Biochemist: Which surface of the target does the binder cover?

Structural biologist: A largely helical face of a helix-turn-helix domain-containing protein from Gammaproteobacteria. The binder, a nanobody, lies across a helix near the start of the chain, a short middle stretch and a helix near the end.

Biochemist: Here is the target sequence: MLTSQSTELATLKAEIAAQIAAQLGFNPETPPVNVDDKSAAAVLGVQKSTLSVWRSLGRYNLPYVKIGRSVKYRISDLAEFIANRTASNTGEAN

And the starting nanobody: QVQLVESGGGLVQAEGSLRLSCLVSGDIPPIYLLGWYRQAPGKQREFVARITSAGSTLYADSVRGRFTISKDNSKKTLYLQMGSLQPEDTAVYYCRLAHLESYWGQGTQVTVSS

Folding the sequences together gives this model.
Amino acid sequence: MLTSQSTELATLKAEIAAQIAAQLGFNPETPPVNVDDKSAAAVLGVQKSTLSVWRSLGRYNLPYVKIGRSVKYRISDLAEFIANRTASNTGEAN
Amino acid sequence: QVQLVESGGGLVQAEGSLRLSCLVSGDIPPIYLLGWYRQAPGKQREFVARITSAGSTLYADSVRGRFTISKDNSKKTLYLQMGSLQPEDTAVYYCRLAHLESYWGQGTQVTVSS
């Protein structure tokens, strides 16, 4: 059985993933798996160059993939990243 | 950068009501969480309620059914409607916006007298 905190985090991740798809104009029932770094930056509220610095320095654990010369981010990874950083309000009960 | 300013705190009798406001200014990200926290003297800051950018809410068990969180996107304002207030609700209430970083307001005092 998942804990109630674990279930709430999973729900938040799903809500954020749907928000990402909607923000970028995708059909929420069939969103793409990956988005380009410009779209990822917009969703995160940072500049594209900021993401490039994060990748170069290994700052934060935000996964990405290279497809040819392009850098792509999974929507699910973006949602998890945002959810983990915003959900500390329930995880800080101690 | 984001700035948060709380208002609406004060002294209220037990069983009374208050509405807190939090004005959010600056570069608000498109996906965020807004929330209320409170800290009573000598205690750790505790979660009260949060609302996501899409409007989904979550409440601490101690306030569920008595408090309502809401936001008005056009006014960039977060609200906490507090009803059936008890002396145990006495605290400094803080507004928080969370995305990659957390931004906090200065807090507003709520005092509930018997």

I number each chain sequentially, with no antibody scheme. What kind of evidence do we have?

Structural biologist: All structures and binding changes are computed, not measured, and reflect how a model judges each variant's interface.

Biochemist: The first step changes the binder's Ala54 to Ser in CDR2 and Glu101 to Pro in CDR3. What happens?

Structural biologist: Predicted binding is sharply reduced, and the model cannot place the binder reliably. Ala54 rests against the target's Gln19, while Glu101 has no steady partner. Proline might distort the loop, but either substitution could be responsible.

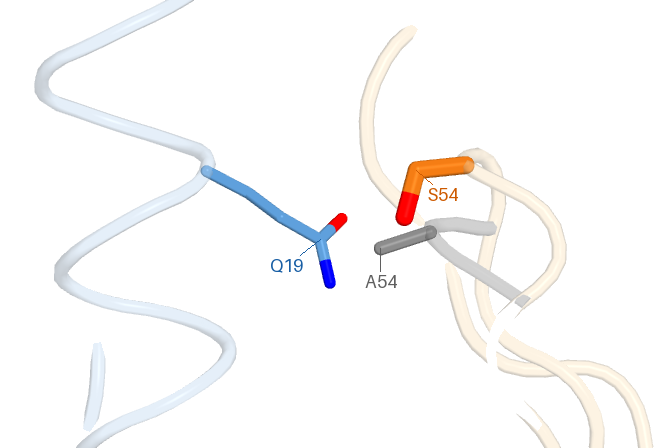
Ala54 to Ser beside the target's Gln19, with the old side chain gray, the new one orange and target residues blue. These views use one predicted model apiece and draw its polar contacts as dashes; only those that persist from model to model count as bonds in the text.

Biochemist: What about Ile31 to Phe in CDR1, with Arg96 to Gln in CDR3?

Structural biologist: The pair underperforms in silico, leaving the binding position uncertain. Ile31 nestles against the target's Ile16, Gln19 and Ile20, a mostly hydrophobic patch where a ring may fit poorly. Arg96 only grazes the target's Arg85, Thr86, Ser88 and Asn89, though losing its charge could also matter.

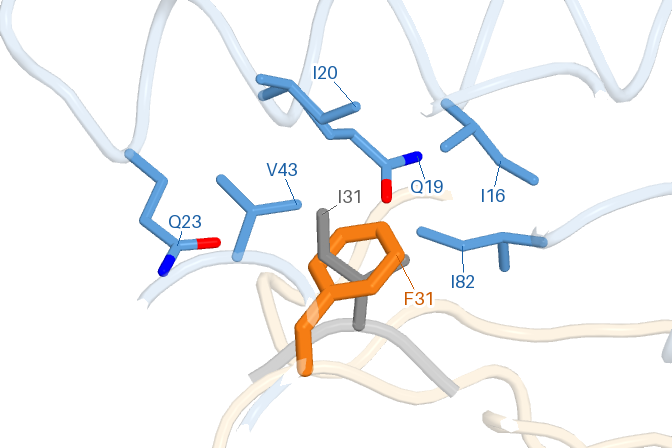
Ile31 to Phe, with the target's Ile16, Gln19, Ile20, Gln23, Val43 and Ile82.

Biochemist: And Leu58 to Met, in CDR2?

Structural biologist: Predicted binding is essentially unchanged. Both side chains lie against the target's Glu8, so similarly sized nonpolar residues seem interchangeable here. The starting design remains the current lead.

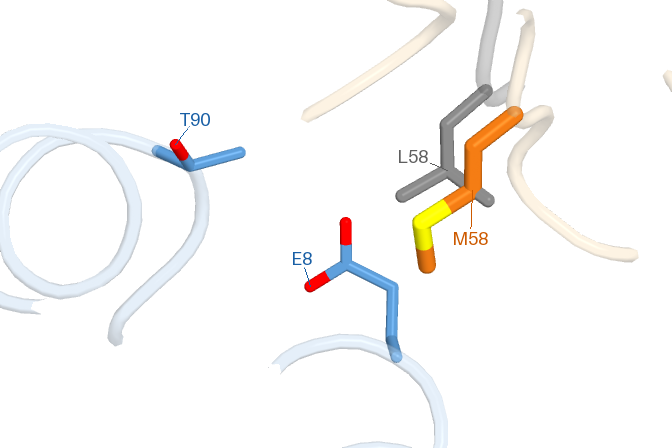
Leu58 to Met, with the target's Glu8 and Thr90.

Biochemist: How does Leu33 to Lys, in CDR1, fare?

Structural biologist: It underperforms heavily in silico, with no dependable model of the complex. Leu33 sits against the target's Thr86, and a long, charged side chain is probably costly to bury there.

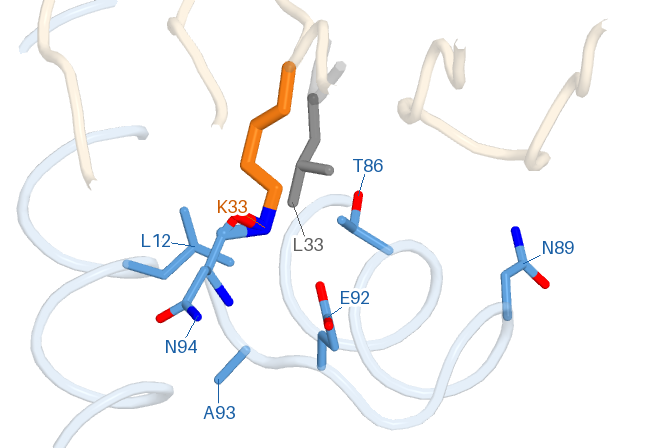
Leu33 to Lys, with target residues including Leu12, Thr86 and Asn89.

Biochemist: Next come Pro30 to Tyr and Ile31 to Leu, both in CDR1.

Structural biologist: Predicted binding is greatly reduced, and no clear arrangement emerges. Pro30 touches the target's Gln23 and Val43, beside the Ile31 patch. Tyrosine adds bulk and leucine moves a branch point, but their effects cannot be separated.

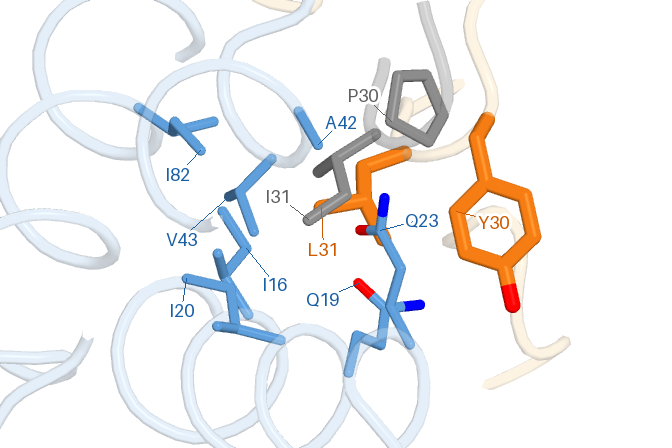
Pro30 to Tyr and Ile31 to Leu, with target residues including Ile16, Ile20, Gln23 and Val43.

Biochemist: What does His99 to Leu do in CDR3?

Structural biologist: The variant underperforms by a wide margin in silico and cannot be positioned with confidence. His99 hydrogen-bonds to the backbone of the target's Leu44 while pressing against Leu44 and Ile82. Leucine's side chain cannot form that bond, which may explain the loss.

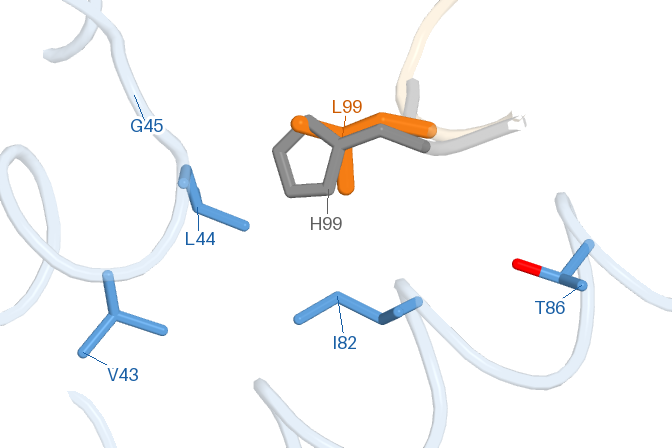
His99 to Leu, with the target's Val43, Leu44, Gly45, Ile82 and Thr86.

Biochemist: Then Ala54 to Leu and Ser56 to Tyr, in CDR2?

Structural biologist: Predicted binding stays about level. Leu54 extends from the target's Gln19 to Ala18 and Ala22, and Tyr56 leans on Glu15, which serine only brushes. The binder's Ile31 trades the target's Ile16 for Gln23 and Val43, and its Leu33 reaches Leu12. There seems to be room here, but filling it brings no net gain, so neither substitution is kept.

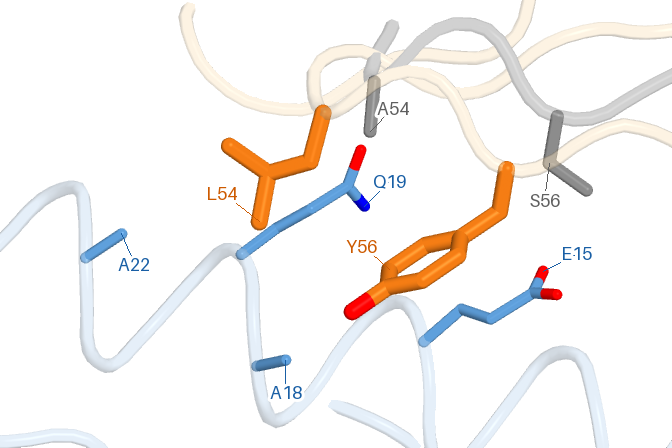
Ala54 to Leu and Ser56 to Tyr, with the target's Glu15, Ala18, Gln19 and Ala22.

Biochemist: How about Arg50 to Asn in CDR2, with Ala98 to Ser in CDR3?

Structural biologist: Predicted binding is much reduced, and the placement becomes unreliable. Ala98 meets the target's Thr86, where a hydroxyl might be unwelcome. Arg50 has no stable target contact but could support the binder's own loops, so the cause is unresolved.

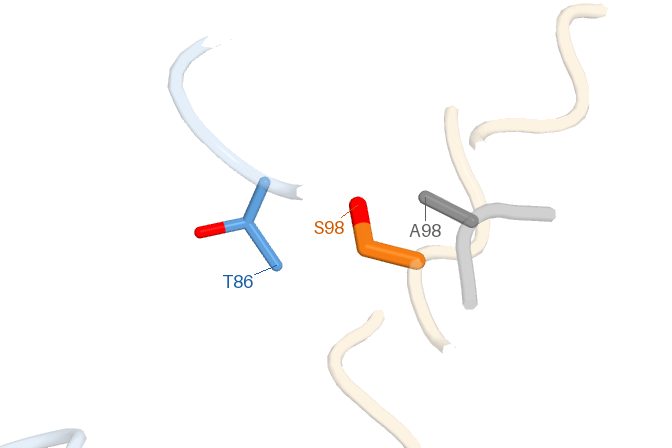
Ala98 to Ser beside the target's Thr86.

Biochemist: And Ile31 to Tyr alone?

Structural biologist: It underperforms in silico, without a convincing bound position. Together with the phenylalanine variant, this suggests that the patch at the target's Ile16 and Ile20 prefers isoleucine's compact shape to an aromatic ring.

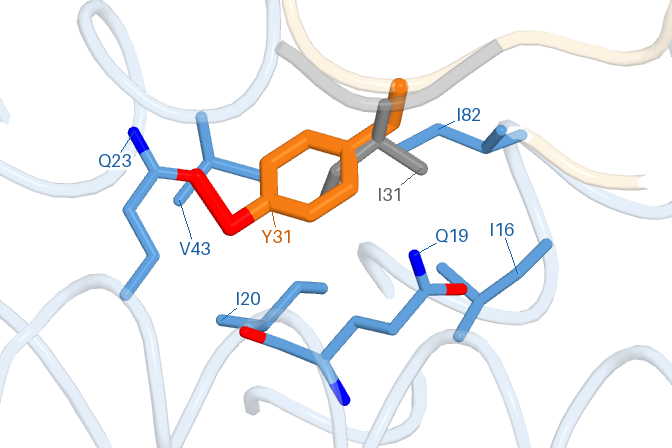
Ile31 to Tyr, with the target's Ile16, Gln19, Ile20, Gln23, Val43 and Ile82.

Biochemist: What follows from Ser53 to Asp in CDR2, with His99 to Tyr?

Structural biologist: A steep reduction in predicted binding, and no trustworthy complex. Ser53 hydrogen-bonds to the target's Gln19, and aspartate adds a charge there. Tyrosine may be too long to reproduce histidine's bond to the target's Leu44 backbone. Either could do the damage.

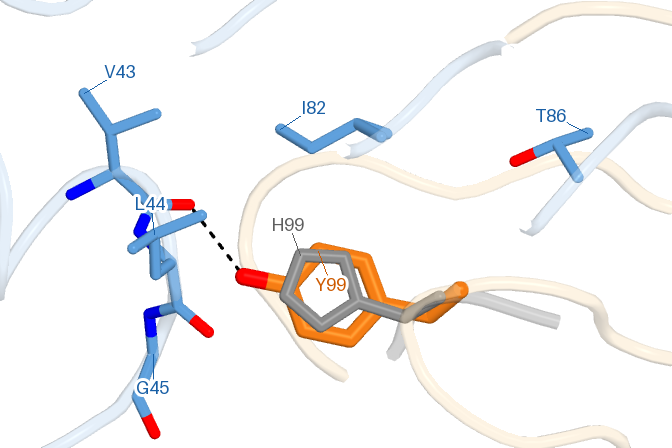
His99 to Tyr, with the target's Val43, Leu44, Gly45, Ile82 and Thr86.

Biochemist: Now Leu33 to Ile, with Arg50 to Trp?

Structural biologist: This pair strongly underperforms in silico, and the model finds no settled fit. Isoleucine reshapes the side chain facing the target's Thr86, and tryptophan adds a bulky ring. Both variants lacking Arg50 fare poorly, but neither isolates it.

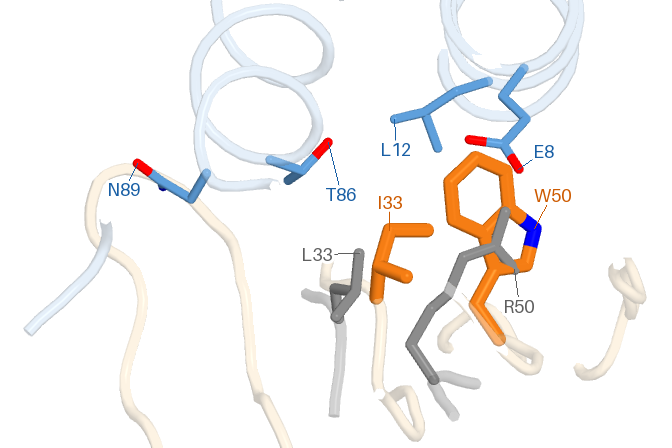
Leu33 to Ile and Arg50 to Trp, with the target's Glu8, Leu12, Thr86 and Asn89.

Biochemist: What about Pro30 to Phe?

Structural biologist: Predicted binding is improved, and this becomes the current lead. Phe30 keeps proline's contact with the target's Gln23 but gives up Val43, so the contacts do not explain the gain. Replacing proline may let the loop relax. The earlier tyrosine variant's trouble could then lie with its hydroxyl or with Leu31.

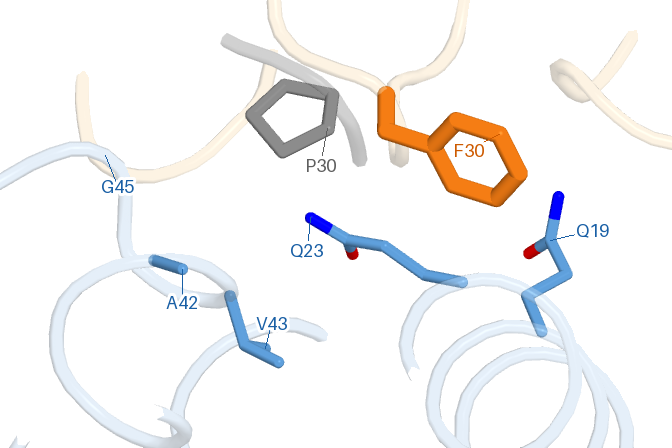
Pro30 to Phe, with the target's Gln19, Gln23, Ala42, Val43 and Gly45.

Biochemist: On that background, Leu33 to Val and Leu58 to Met?

Structural biologist: The pair outperforms the current lead by a large margin in silico, and both carry forward. Val33 still meets the target's Thr86, and Met58 rests on Glu8, which leucine only skims in the Phe30 design. The binder's framework residues Tyr37 and Phe47 gain the target's Gly91 and Ser88 respectively, and its Arg96 bonds to the Arg85 backbone. The smaller valine may let the target's tail settle closer. Methionine alone is neutral in the starting design, which points toward valine without proving it.

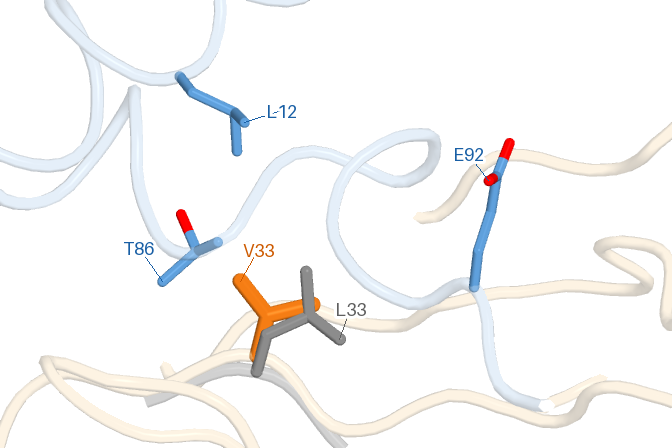
Leu33 to Val, with the target's Leu12, Thr86 and Glu92.

Biochemist: And Ser102 to Met, in CDR3?

Structural biologist: Predicted binding is markedly reduced. Serine hardly reaches the target's Arg85, whereas methionine lies on Gly91. The binder's Tyr37 loses that glycine, and its Arg96 loses hydrogen bonds to the target's Arg85 backbone and Thr90. The longer side chain seems to displace better contacts.

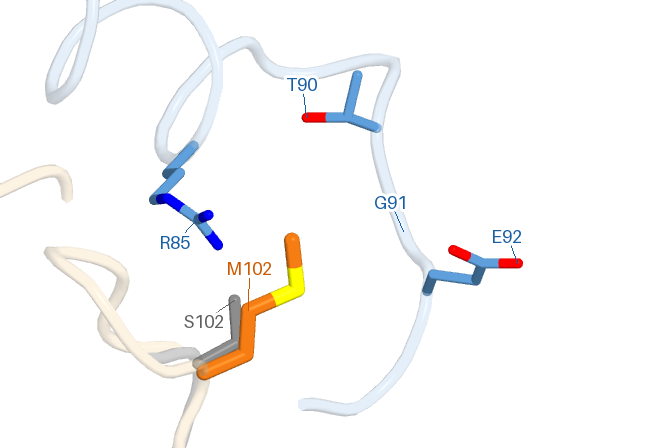
Ser102 to Met, with the target's Arg85, Thr90, Gly91 and Glu92.

Biochemist: What of Ser53 to Ala and Gly55 to Ala, in CDR2?

Structural biologist: In silico, they underperform badly. Ala53 loses the hydrogen bond to the target's Gln19 and only grazes Gln19 and Gln23, while Ala55 loses glycine's faint touch on Glu15. The binder's Ile31 gains the target's Ile82, but Tyr37 and Phe47 let go of Ser88, and Tyr37 of Gly91 too. The missing hydroxyl or a stiffer turn could be shifting the binder.

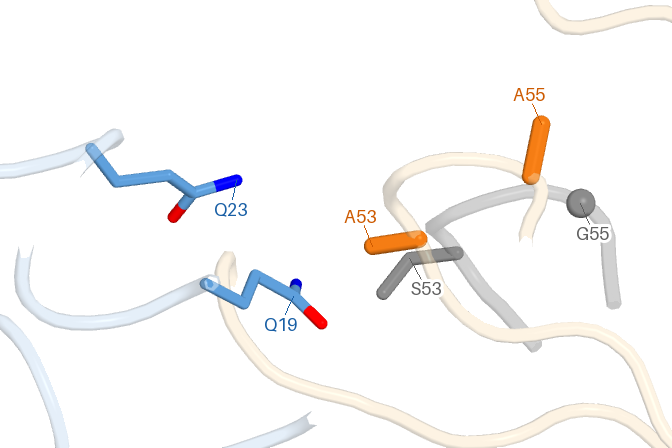
Ser53 to Ala and Gly55 to Ala, with the target's Gln19 and Gln23.

Biochemist: And Phe30 to Arg, with Met58 to Leu?

Structural biologist: This outperforms the current lead in silico and replaces it. Arg30 still lies against the target's Gln23, so a ring seems unnecessary, and Leu58 keeps Glu8. The binder's Tyr37 gains the target's Glu92, its Gln44 meets Ala93, and its Arg45 forms a backbone-to-backbone hydrogen bond with Ala93. The unchanged local contacts do not explain these gains or assign the credit.

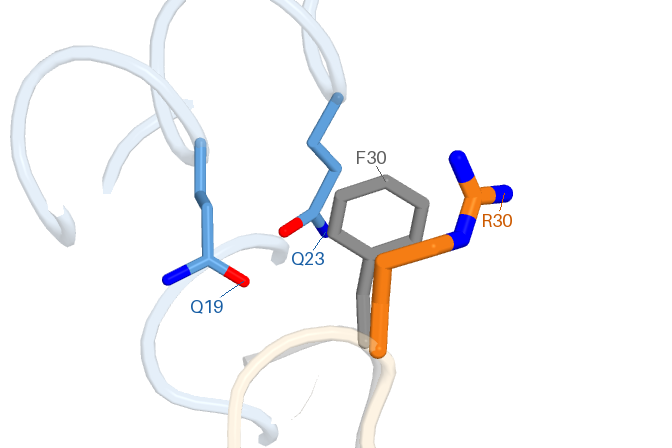
Phe30 to Arg, with the target's Gln19 and Gln23.

Biochemist: Which design is best overall?

Structural biologist: That last one, with a confidently modelled interface and greatly improved predicted binding over the start. Its net substitutions are Pro30 to Arg and Leu33 to Val.

Its sequence is: QVQLVESGGGLVQAEGSLRLSCLVSGDIPRIYVLGWYRQAPGKQREFVARITSAGSTLYADSVRGRFTISKDNSKKTLYLQMGSLQPEDTAVYYCRLAHLESYWGQGTQVTVSS

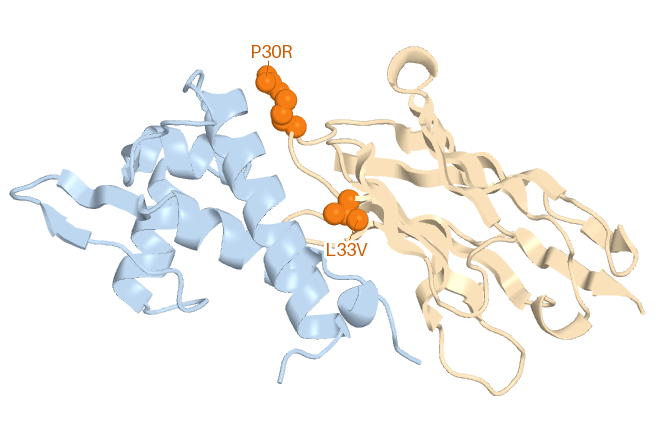
The final complex, with the target pale blue, the binder pale orange and side chains that differ from the start as orange spheres.

Biochemist: So what does this target want from a binder?

Structural biologist: Along its first helix, the predictions favor a compact hydrophobe like Ile31 against the target's Ile16 and Ile20, and small hydrogen-bonding residues: Ser53 for Gln19, and Thr52 and Ser56 for Glu15. Binder position 30 does well with arginine or phenylalanine beside the target's Gln23, and position 58 takes leucine or methionine.

In the middle, they favor His99 bonding to the target's Val43 and Leu44 backbone, Leu100 against Leu44 and Phe81, and small, nonpolar Val33 and Ala98 against Thr86. The target's tail is held by the binder's Arg96 and framework residues, including Tyr37, Arg45 and Phe47.

They argue against rings at binder position 31, lysine at 33, replacing His99, and bulk at 102 that crowds the tail.